Target, an RRM domain-containing protein from Amniota: MELSAISIEPVPDYLPNCILFLTNLPKETNEIMLPMLFNQFPSFKKECLVPGRRDMAFVEFANDEQAGAVRDALQGFKITPSHAMKITYAKK

Starting minibinder: QYSRSRRRFLRGLLRMIKRRVRRHNAKLDDDDDDVVVFDFDFDEDAFDEDLSDEVLEYLQNKLSSLFFRVAQAMKKGKKVKLRIRKRKSQ

Predicted structure:
Amino acid sequence: MELSAISIEPVPDYLPNCILFLTNLPKETNEIMLPMLFNQFPSFKKECLVPGRRDMAFVEFANDEQAGAVRDALQGFKITPSHAMKITYAKK
Amino acid sequence: QYSRSRRRFLRGLLRMIKRRVRRHNAKLDDDDDDVVVFDFDFDEDAFDEDLSDEVLEYLQNKLSSLFFRVAQAMKKGKKVKLRIRKRKSQ
């Protein structure tokens, strides 16, 4: 029994984190939209749009367990028909 | 995933849209015709049902469109009127 011969390793998921990283946002994303999505979660603390990159943002929650629940609930939510939000844990 | 947590999120999103529109309009005291009207065929209780993945995808797409259009109208400073029409499948 040998170790796998597969030389291609998938991009590893980052460890659970209280900060989520959102990508594949439309260029029309504005400062009203992220609070409308996330304020329903009592653990939501703040959002931060990436300077110069309107297609990505960070959102912070009170702890990593609650961030993980949000990540799972919103994974692939189509903010437009052509933009399914991709949600990962932020790199520490 | 189209689980119970996704349905809860979608119901909460519609509620948040209503709340934000109400607060946004309260800041605007304007009697002219500068109002954008959006029709939406479902209310929050539609997301409480045990929906098939197909129906849930349809509702999500409609809600996503509403969300995006409402947010853009609010950014432009326009009054927004949501007309929510509860429609049962016939």
């Amino acid at each position: 029994m040998e170790l796998s011969a597969i030389s291609i390793e998938p991009v590893p998921d980052y460890l659970p984190n209280c900060i989520l990283f959102l990508t594949n946002l439309p260029k029309e994303t504005n400062e009203i939209m992220l609070p409308m999505l996330f304020n329903q979660f009592p653990s939501f603390k703040k959002e931060c749009l990436v300077p110069g990159r309107r297609d990505m943002a960070f959102v912070e929650f009170a702890n990593d367990e609650q961030a993980g629940a949000v990540r799972d609930a919103l994974q692939g939510f189509k903010i437009t028909p052509s933009h399914a939000m991709k949600i990962t844990y932020a790199k520490k | 995933q189209y689980s119970r947590s996704r349905r809860r999120f979608l119901r909460g999103l519609l509620r948040m849209i209503k709340r934000r529109v109400r607060r946004h309009n309260a800041k605007l005291d304007d009697d002219d015709d500068d109002v954008v009207v959006f029709d939406f065929d479902f209310d929050e209780d539609a997301f409480d049902e045990d929906l098939s993945d197909e129906v849930l995808e349809y509702l999500q797409n409609k809600l996503s469109s509403l969300f995006f259009r409402v947010a853009q109208a609010m950014k432009k400073g326009k009054k927004v009127k949501l007309r929510i029409r509860k429609r049962k499948s016939q």

All structures and binding outcomes here were predicted by computation, and none was measured.

## Mutant 1

The starting design, the first parent, received V55E, F67L and K81V. Only F67, in helix 3, had steady contacts, lying against target M33, M36, L37 and I79. Computed binding went down. L67 no longer reached target I79, so leucine may have underfilled this hydrophobic patch.

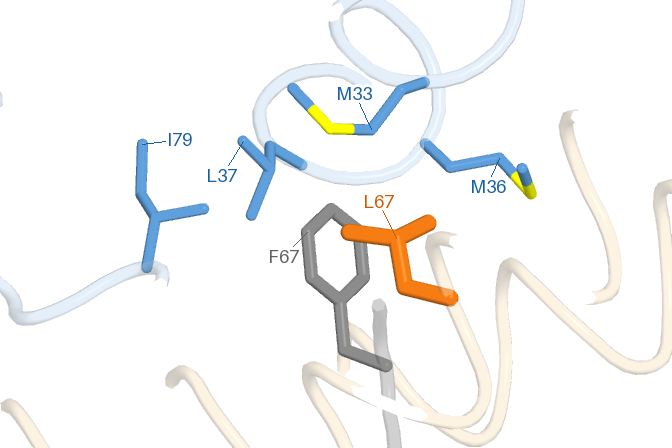
Binder edit F67L by target M33, M36, L37 and I79, with the old side chain gray, the new one orange and target residues blue. Here and below, any dashes link polar atoms that lie close in one sampled model; the description keeps to bonds found in a majority of the models.

## Mutant 2

L13Y and R20T changed helix 1, where L13 met target L37 and F77, and R20 met target M36. E57W replaced a salt-bridge partner of target K78. The set was predicted to be very harmful. No reliable complex emerged, though tyrosine could plausibly have crowded the leucine's site.

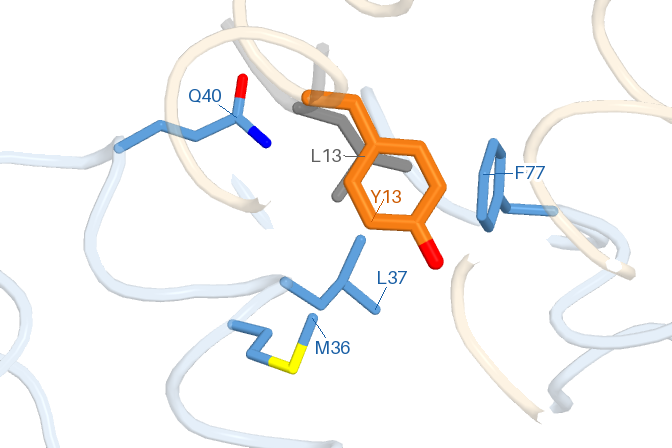
L13Y near target M36, L37, Q40 and F77.

## Mutant 3

E57L, F68M and K75L all fell in helix 3. E57 and K75 had paired with target K78 and E31, while F68 lay against target P26, E28, M33 and T80. Computed binding dropped steeply. Both salt bridges vanished, and M68 gained target I79 but lost E28 and T80. Hydrophobic contacts apparently did not replace the charge pairs and ring.

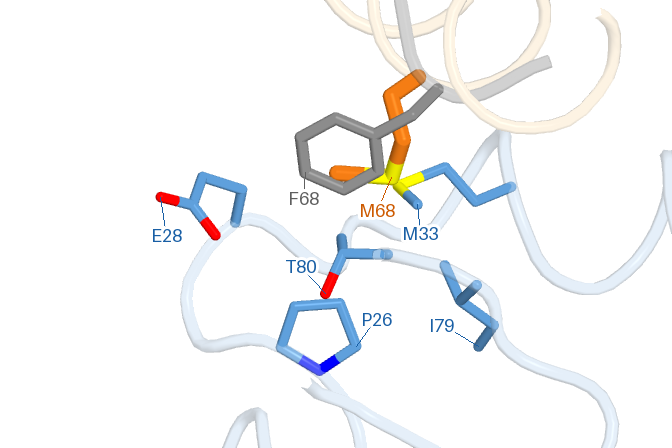
F68M among target P26, E28, M33, I79 and T80.

## Mutant 4

Next came M16E, F67Y and M74I. M16 had touched target M36, N39 and Q40, F67 the patch around target M33, and M74 target I32. Computed binding went up, and this mutant became the parent. Y67 kept target M33, M36 and L37 and added a hydrogen bond to the M33 backbone. E16 hydrogen-bonded to target N39, and I74 stayed on target I32. Either new bond may have helped.

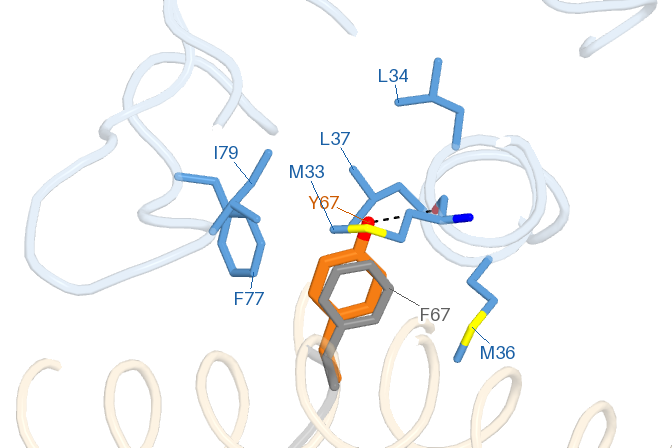
F67Y beside target M33, M36, L37 and I79.

## Mutant 5

This mutant combined Q60H, F68L and K75E. Q60 had rested on target F77, F68 on target E28, M33 and T80, and K75 had paired with target E31. The prediction was of great harm. H60 kept its contact, but L68 reached only target M33, and E75 traded the salt bridge for a hydrogen bond to target N30. Reduced packing and an acid near target E31 were likely costs.

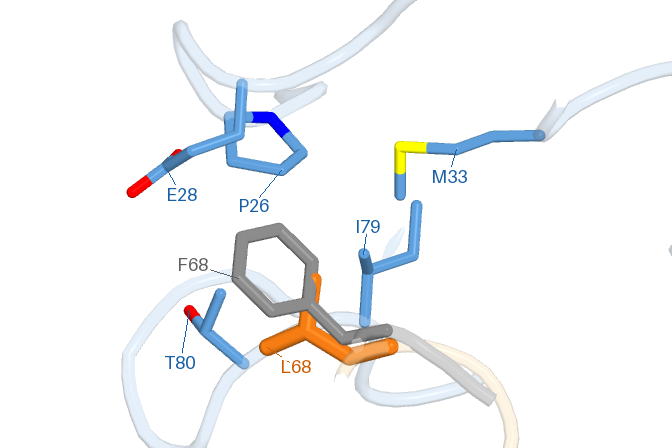
F68L near target E28, M33 and T80.

## Mutant 6

R8K, L13I and Q72F replaced a residue grazing target Q40, the leucine on target L37 and F77, and a glutamine hydrogen-bonded to the target E28 backbone. Computed binding fell sharply, leaving no dependable pose. A phenylalanine side chain cannot make that bond, and isoleucine's branching may have fitted poorly.

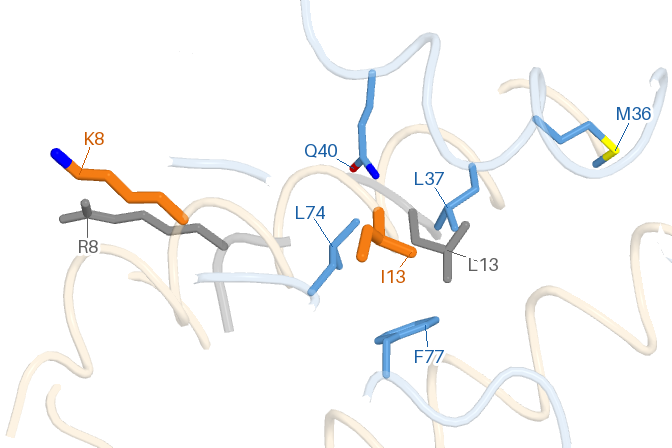
L13I and R8K facing target L37, Q40 and F77.

## Mutant 7

The edits were G12S, L13M and S64E. G12 had brushed target Q40, L13 had met target L37 and F77, and S64 had touched target F77 and hydrogen-bonded to the K78 and I79 backbone. Together they were predicted to be severely harmful. The binder could not be placed with confidence, perhaps because glutamate was too long for serine's spot.

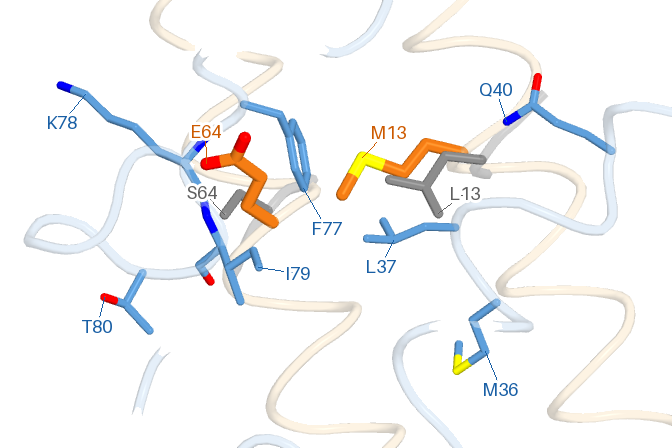
S64E and L13M, overlaid on the parent's pose, near target L37, F77, K78 and I79.

## Mutant 8

Helix 1 took G12D, E16D and I17A. G12 had sat near target Q40, E16 had bonded to target N39, and I17 had touched target M36. Computed binding went far down, with the pose uncertain. Shortening residues 16 and 17 may have withdrawn them from the target's helix.

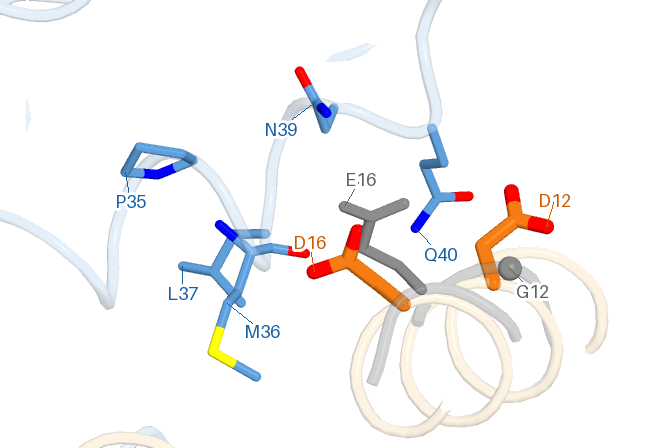
E16D and G12D, overlaid on the parent's pose, by target M36, N39 and Q40.

## Mutant 9

Y2F and G12A changed residues only skimming target D72 and Q40, while K75L changed the partner of target E31. The combination was predicted to be harmful. A12 settled against target Q40, and L75 retained only target N30, making the lost salt bridge the likeliest cause.

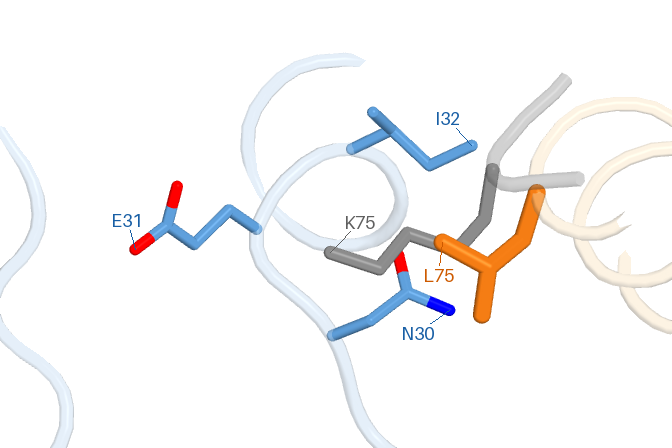
K75L next to target N30, E31 and I32.

## Mutant 10

R19S, F68E and A71P were tried together. R19 had no steady contact, F68 had covered target E28, M33 and T80, and A71 had touched target M33. Computed binding went down heavily. E68 held only target T80, and binder R6 and E16 lost hydrogen bonds. P71 touched target I32, M33 and M36, but proline probably strained helix 3.

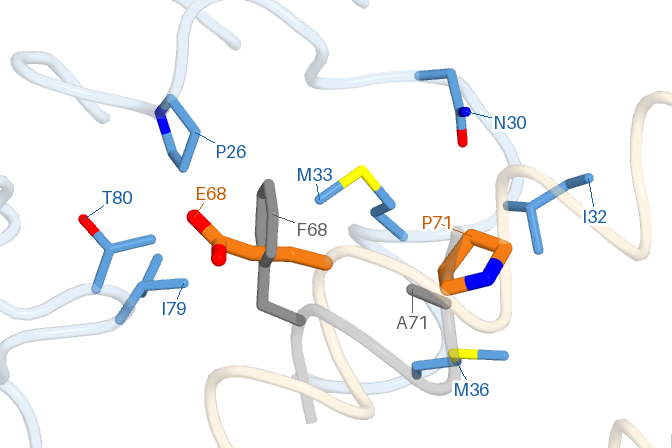
F68E and A71P near target I32, M33, M36 and T80.

## Mutant 11

This mutant carried R6F, R20E and I74M. R6 had hydrogen-bonded to the backbone of target A73 and Q75, R20 had touched target P35 and M36, and I74 target I32. The edits were predicted to be harmless, without a gain, so the parent stayed. F6 lay along target L74 through F77, possibly substituting packing for hydrogen bonds. E20 kept target M36, and M74 kept target I32.

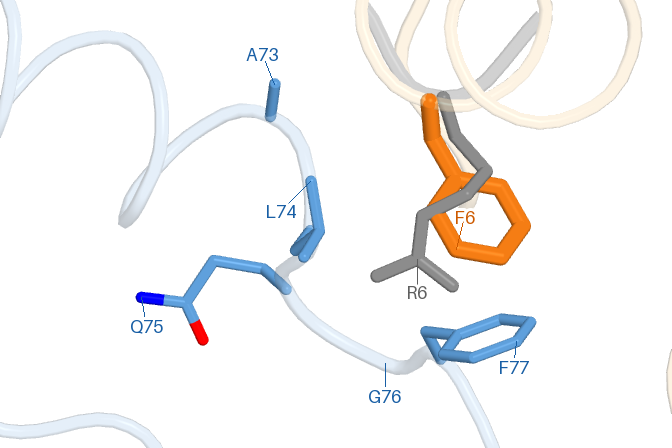
R6F along target A73, L74, Q75, G76 and F77.

## Mutant 12

G12H, S64P and K75P altered the glycine near target Q40, the serine bonded to target K78 and I79, and the lysine paired with target E31. A large fall in computed binding followed, and no trustworthy pose was found. The prolines probably disrupted helix 3, besides removing polar side chains.

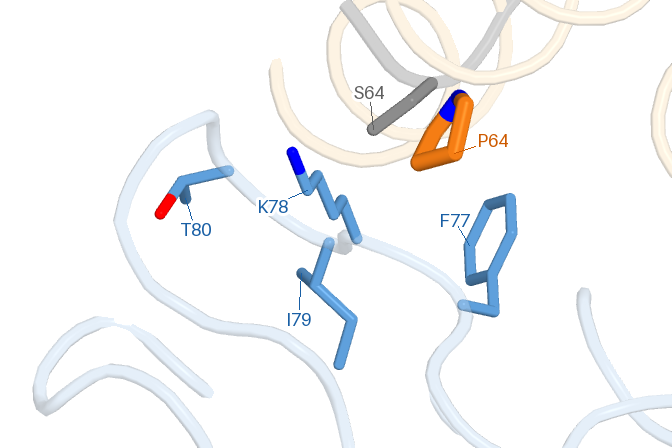
S64P, overlaid on the parent's pose, against target F77, K78, I79 and T80.

## Mutant 13

G12Q came with Q72N and I74F. The old residues had, respectively, grazed target Q40, bonded to the target E28 backbone and touched target I32. These edits were predicted to be highly harmful. The complex was too uncertain to show why, though added bulk or asparagine's shorter reach could have mattered.

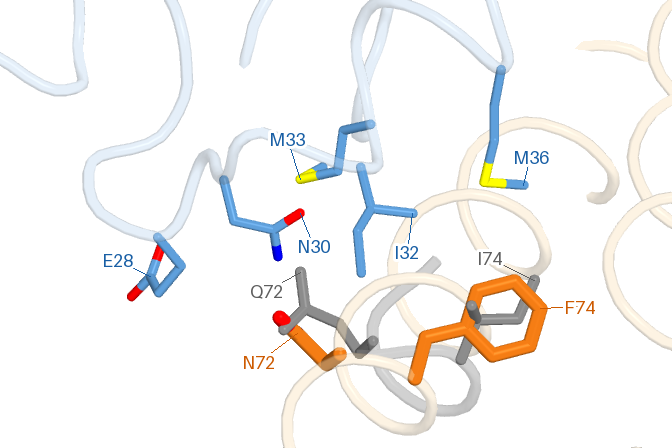
I74F and Q72N near target E28, N30 and I32.

## Mutant 14

R6V, F9Y and E16F changed helix 1. R6 had bonded to target A73 and Q75, E16 to target N39, and F9 had nestled among target L37, F41, L74 and F77. Computed binding plunged, and the placement was unreliable. Tyrosine's hydroxyl may have suited that pocket poorly, and neither other replacement could make side-chain hydrogen bonds.

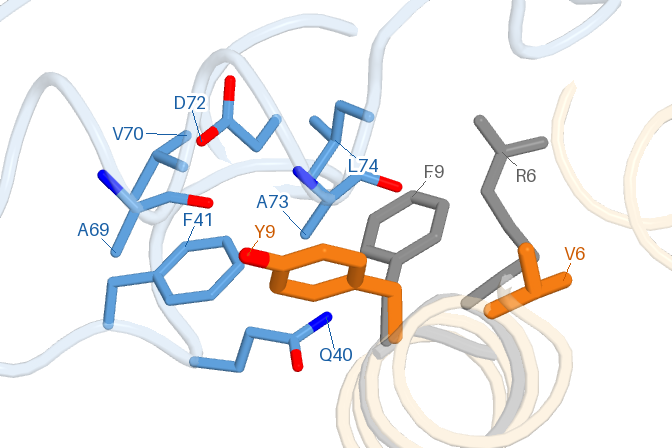
F9Y and R6V, overlaid on the parent's pose, near target Q40, F41, A73 and L74.

## Mutant 15

The edits were F9W, R20E and N61Y. F9 had occupied the pocket at target L37, F41, L74 and F77, R20 had touched target P35 and M36, and N61 had skimmed target K78. The set was predicted to be helpful and became the new parent. W9 kept the pocket contacts, leaned on target Q40 and hydrogen-bonded to the target L37 backbone, presumably through its ring NH. E20 met target I32 and M36, Y61 only brushed target P81, and E16 lost its bond to target N39. Tryptophan seemed the likeliest contributor, but was not tested alone.

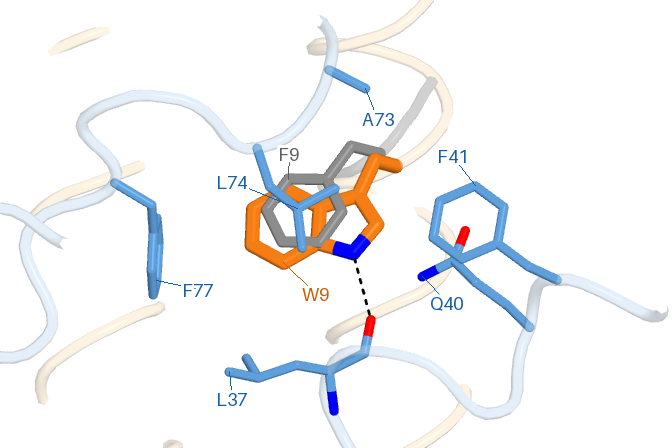
F9W among target L37, Q40, F41, L74 and F77.

## Mutant 16

W9F was paired with Q60H and K75E. W9 had bonded to target L37, Q60 had touched target F77, and K75 had met target E31 and I32. Computed binding went down a long way. H60 gained a backbone bond to target K78, but the L37 bond and the salt bridge disappeared, and binder R6 lost bonds too. Those losses probably outweighed the gain.

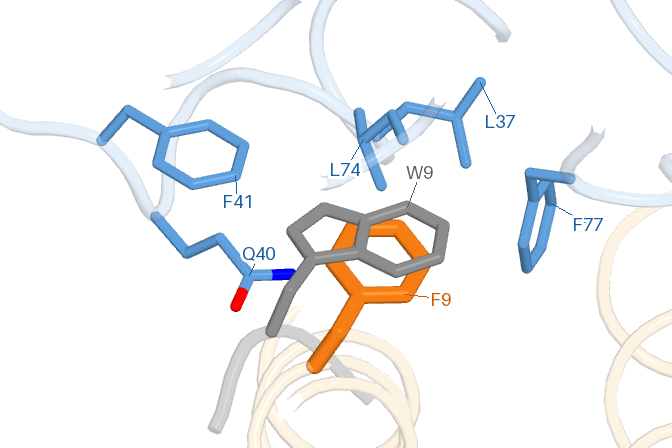
W9F within target L37, Q40, F41, L74 and F77.

## Mutant 17

Here W9F accompanied S5A and R6I. W9 had filled the pocket by target L37, S5 had grazed target A73, and R6 had bonded to the backbone of target A73, L74 and Q75. The predicted effect was harmful. F9 lost target L37, A5 had no steady contact, and I6 hardly reached target A73. Unlike F6 earlier, isoleucine apparently offered little packing in exchange for arginine's bonds.

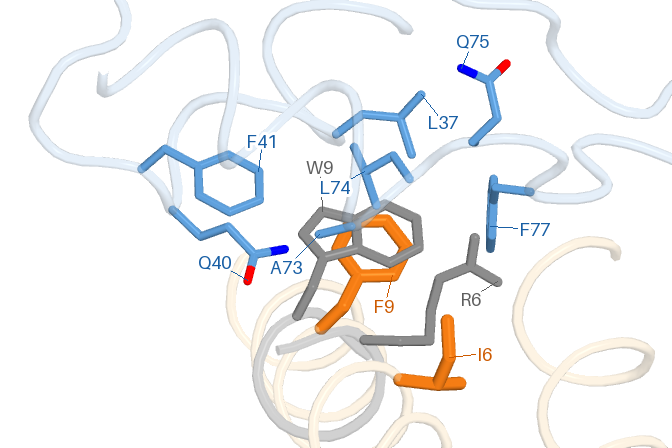
W9F and R6I near target L37, A73, L74, Q75 and F77.

## Mutant 18

R6E, Y61F and A71N replaced the arginine bonded to target A73 through Q75, a tyrosine skimming target P81, and the alanine on target M33. Computed binding sank markedly, with no credible pose. Glutamate cannot donate hydrogen bonds to backbone carbonyls, and asparagine may have been too polar beside target M33.

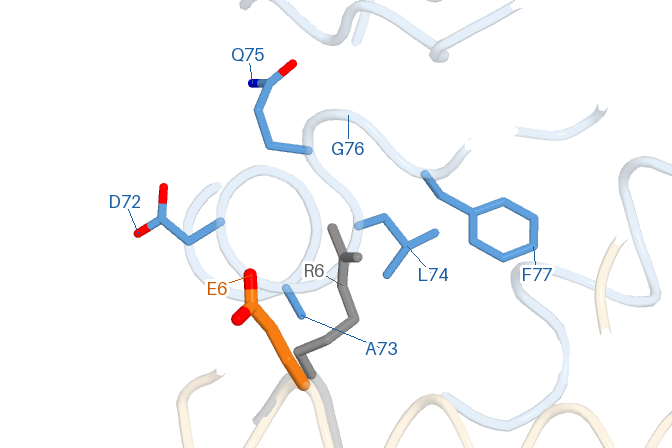
R6E, overlaid on the parent's pose, by target D72, A73, L74 and Q75.

## Mutant 19

This mutant held L10R, F68M and K75S. L10 had lightly touched target F77, F68 target E28, M33 and T80, and K75 target E31 and I32. The edits were predicted to do serious harm. No pose was convincing, but losing both the ring and the salt bridge echoed mutants 3 and 5.

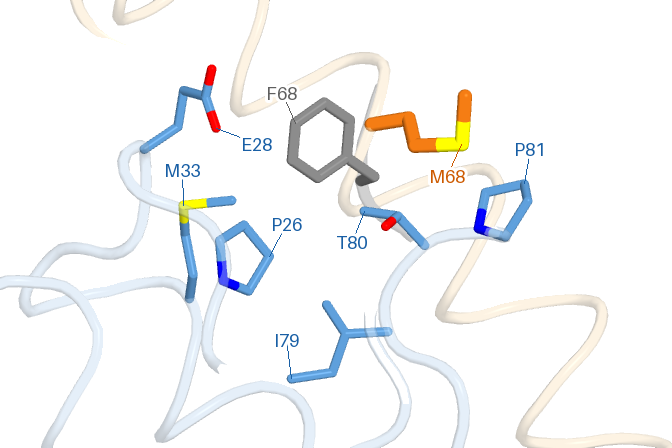
F68M beside target P26, E28, M33 and T80.

## What the predictions favored

The best design was mutant 15, carrying F9W, M16E, R20E, N61Y, F67Y and M74I: QYSRSRRRWLRGLLREIKREVRRHNAKLDDDDDDVVVFDFDFDEDAFDEDLSDEVLEYLQYKLSSLYFRVAQAIKKGKKVKLRIRKRKSQ

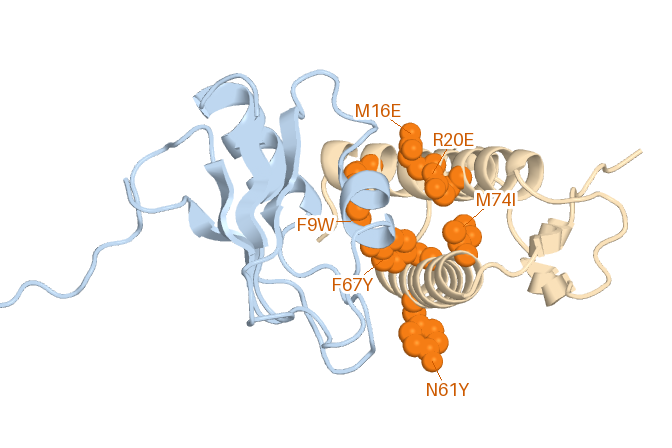
The final complex, with the target pale blue, the binder pale orange and side chains differing from the start as orange spheres.

Edits always came in groups, so these preferences are inferences. The predictions favored aromatic residues that covered hydrophobic surface and also hydrogen-bonded to the target's backbone: binder W9 among target L37, F41, L74 and F77, and binder Y67 against target M33, M36 and L37. They also favored binder F68 over target E28, M33 and T80, L13 on target F77, and isoleucine or methionine at binder position 74 on target I32.

Around this core, the models preferred binder K75 opposite target E31, a small S64 bonded to the target K78 backbone, and Q72 reaching the target E28 backbone. Binder position 6 suited arginine for backbone bonds, with phenylalanine apparently tolerated.

The predictions argued against prolines in helix 3, nonaromatic residues at binder position 68 and loss of the positive charge at 75. Every mutant replacing binder G12 or L13 also had lower computed binding.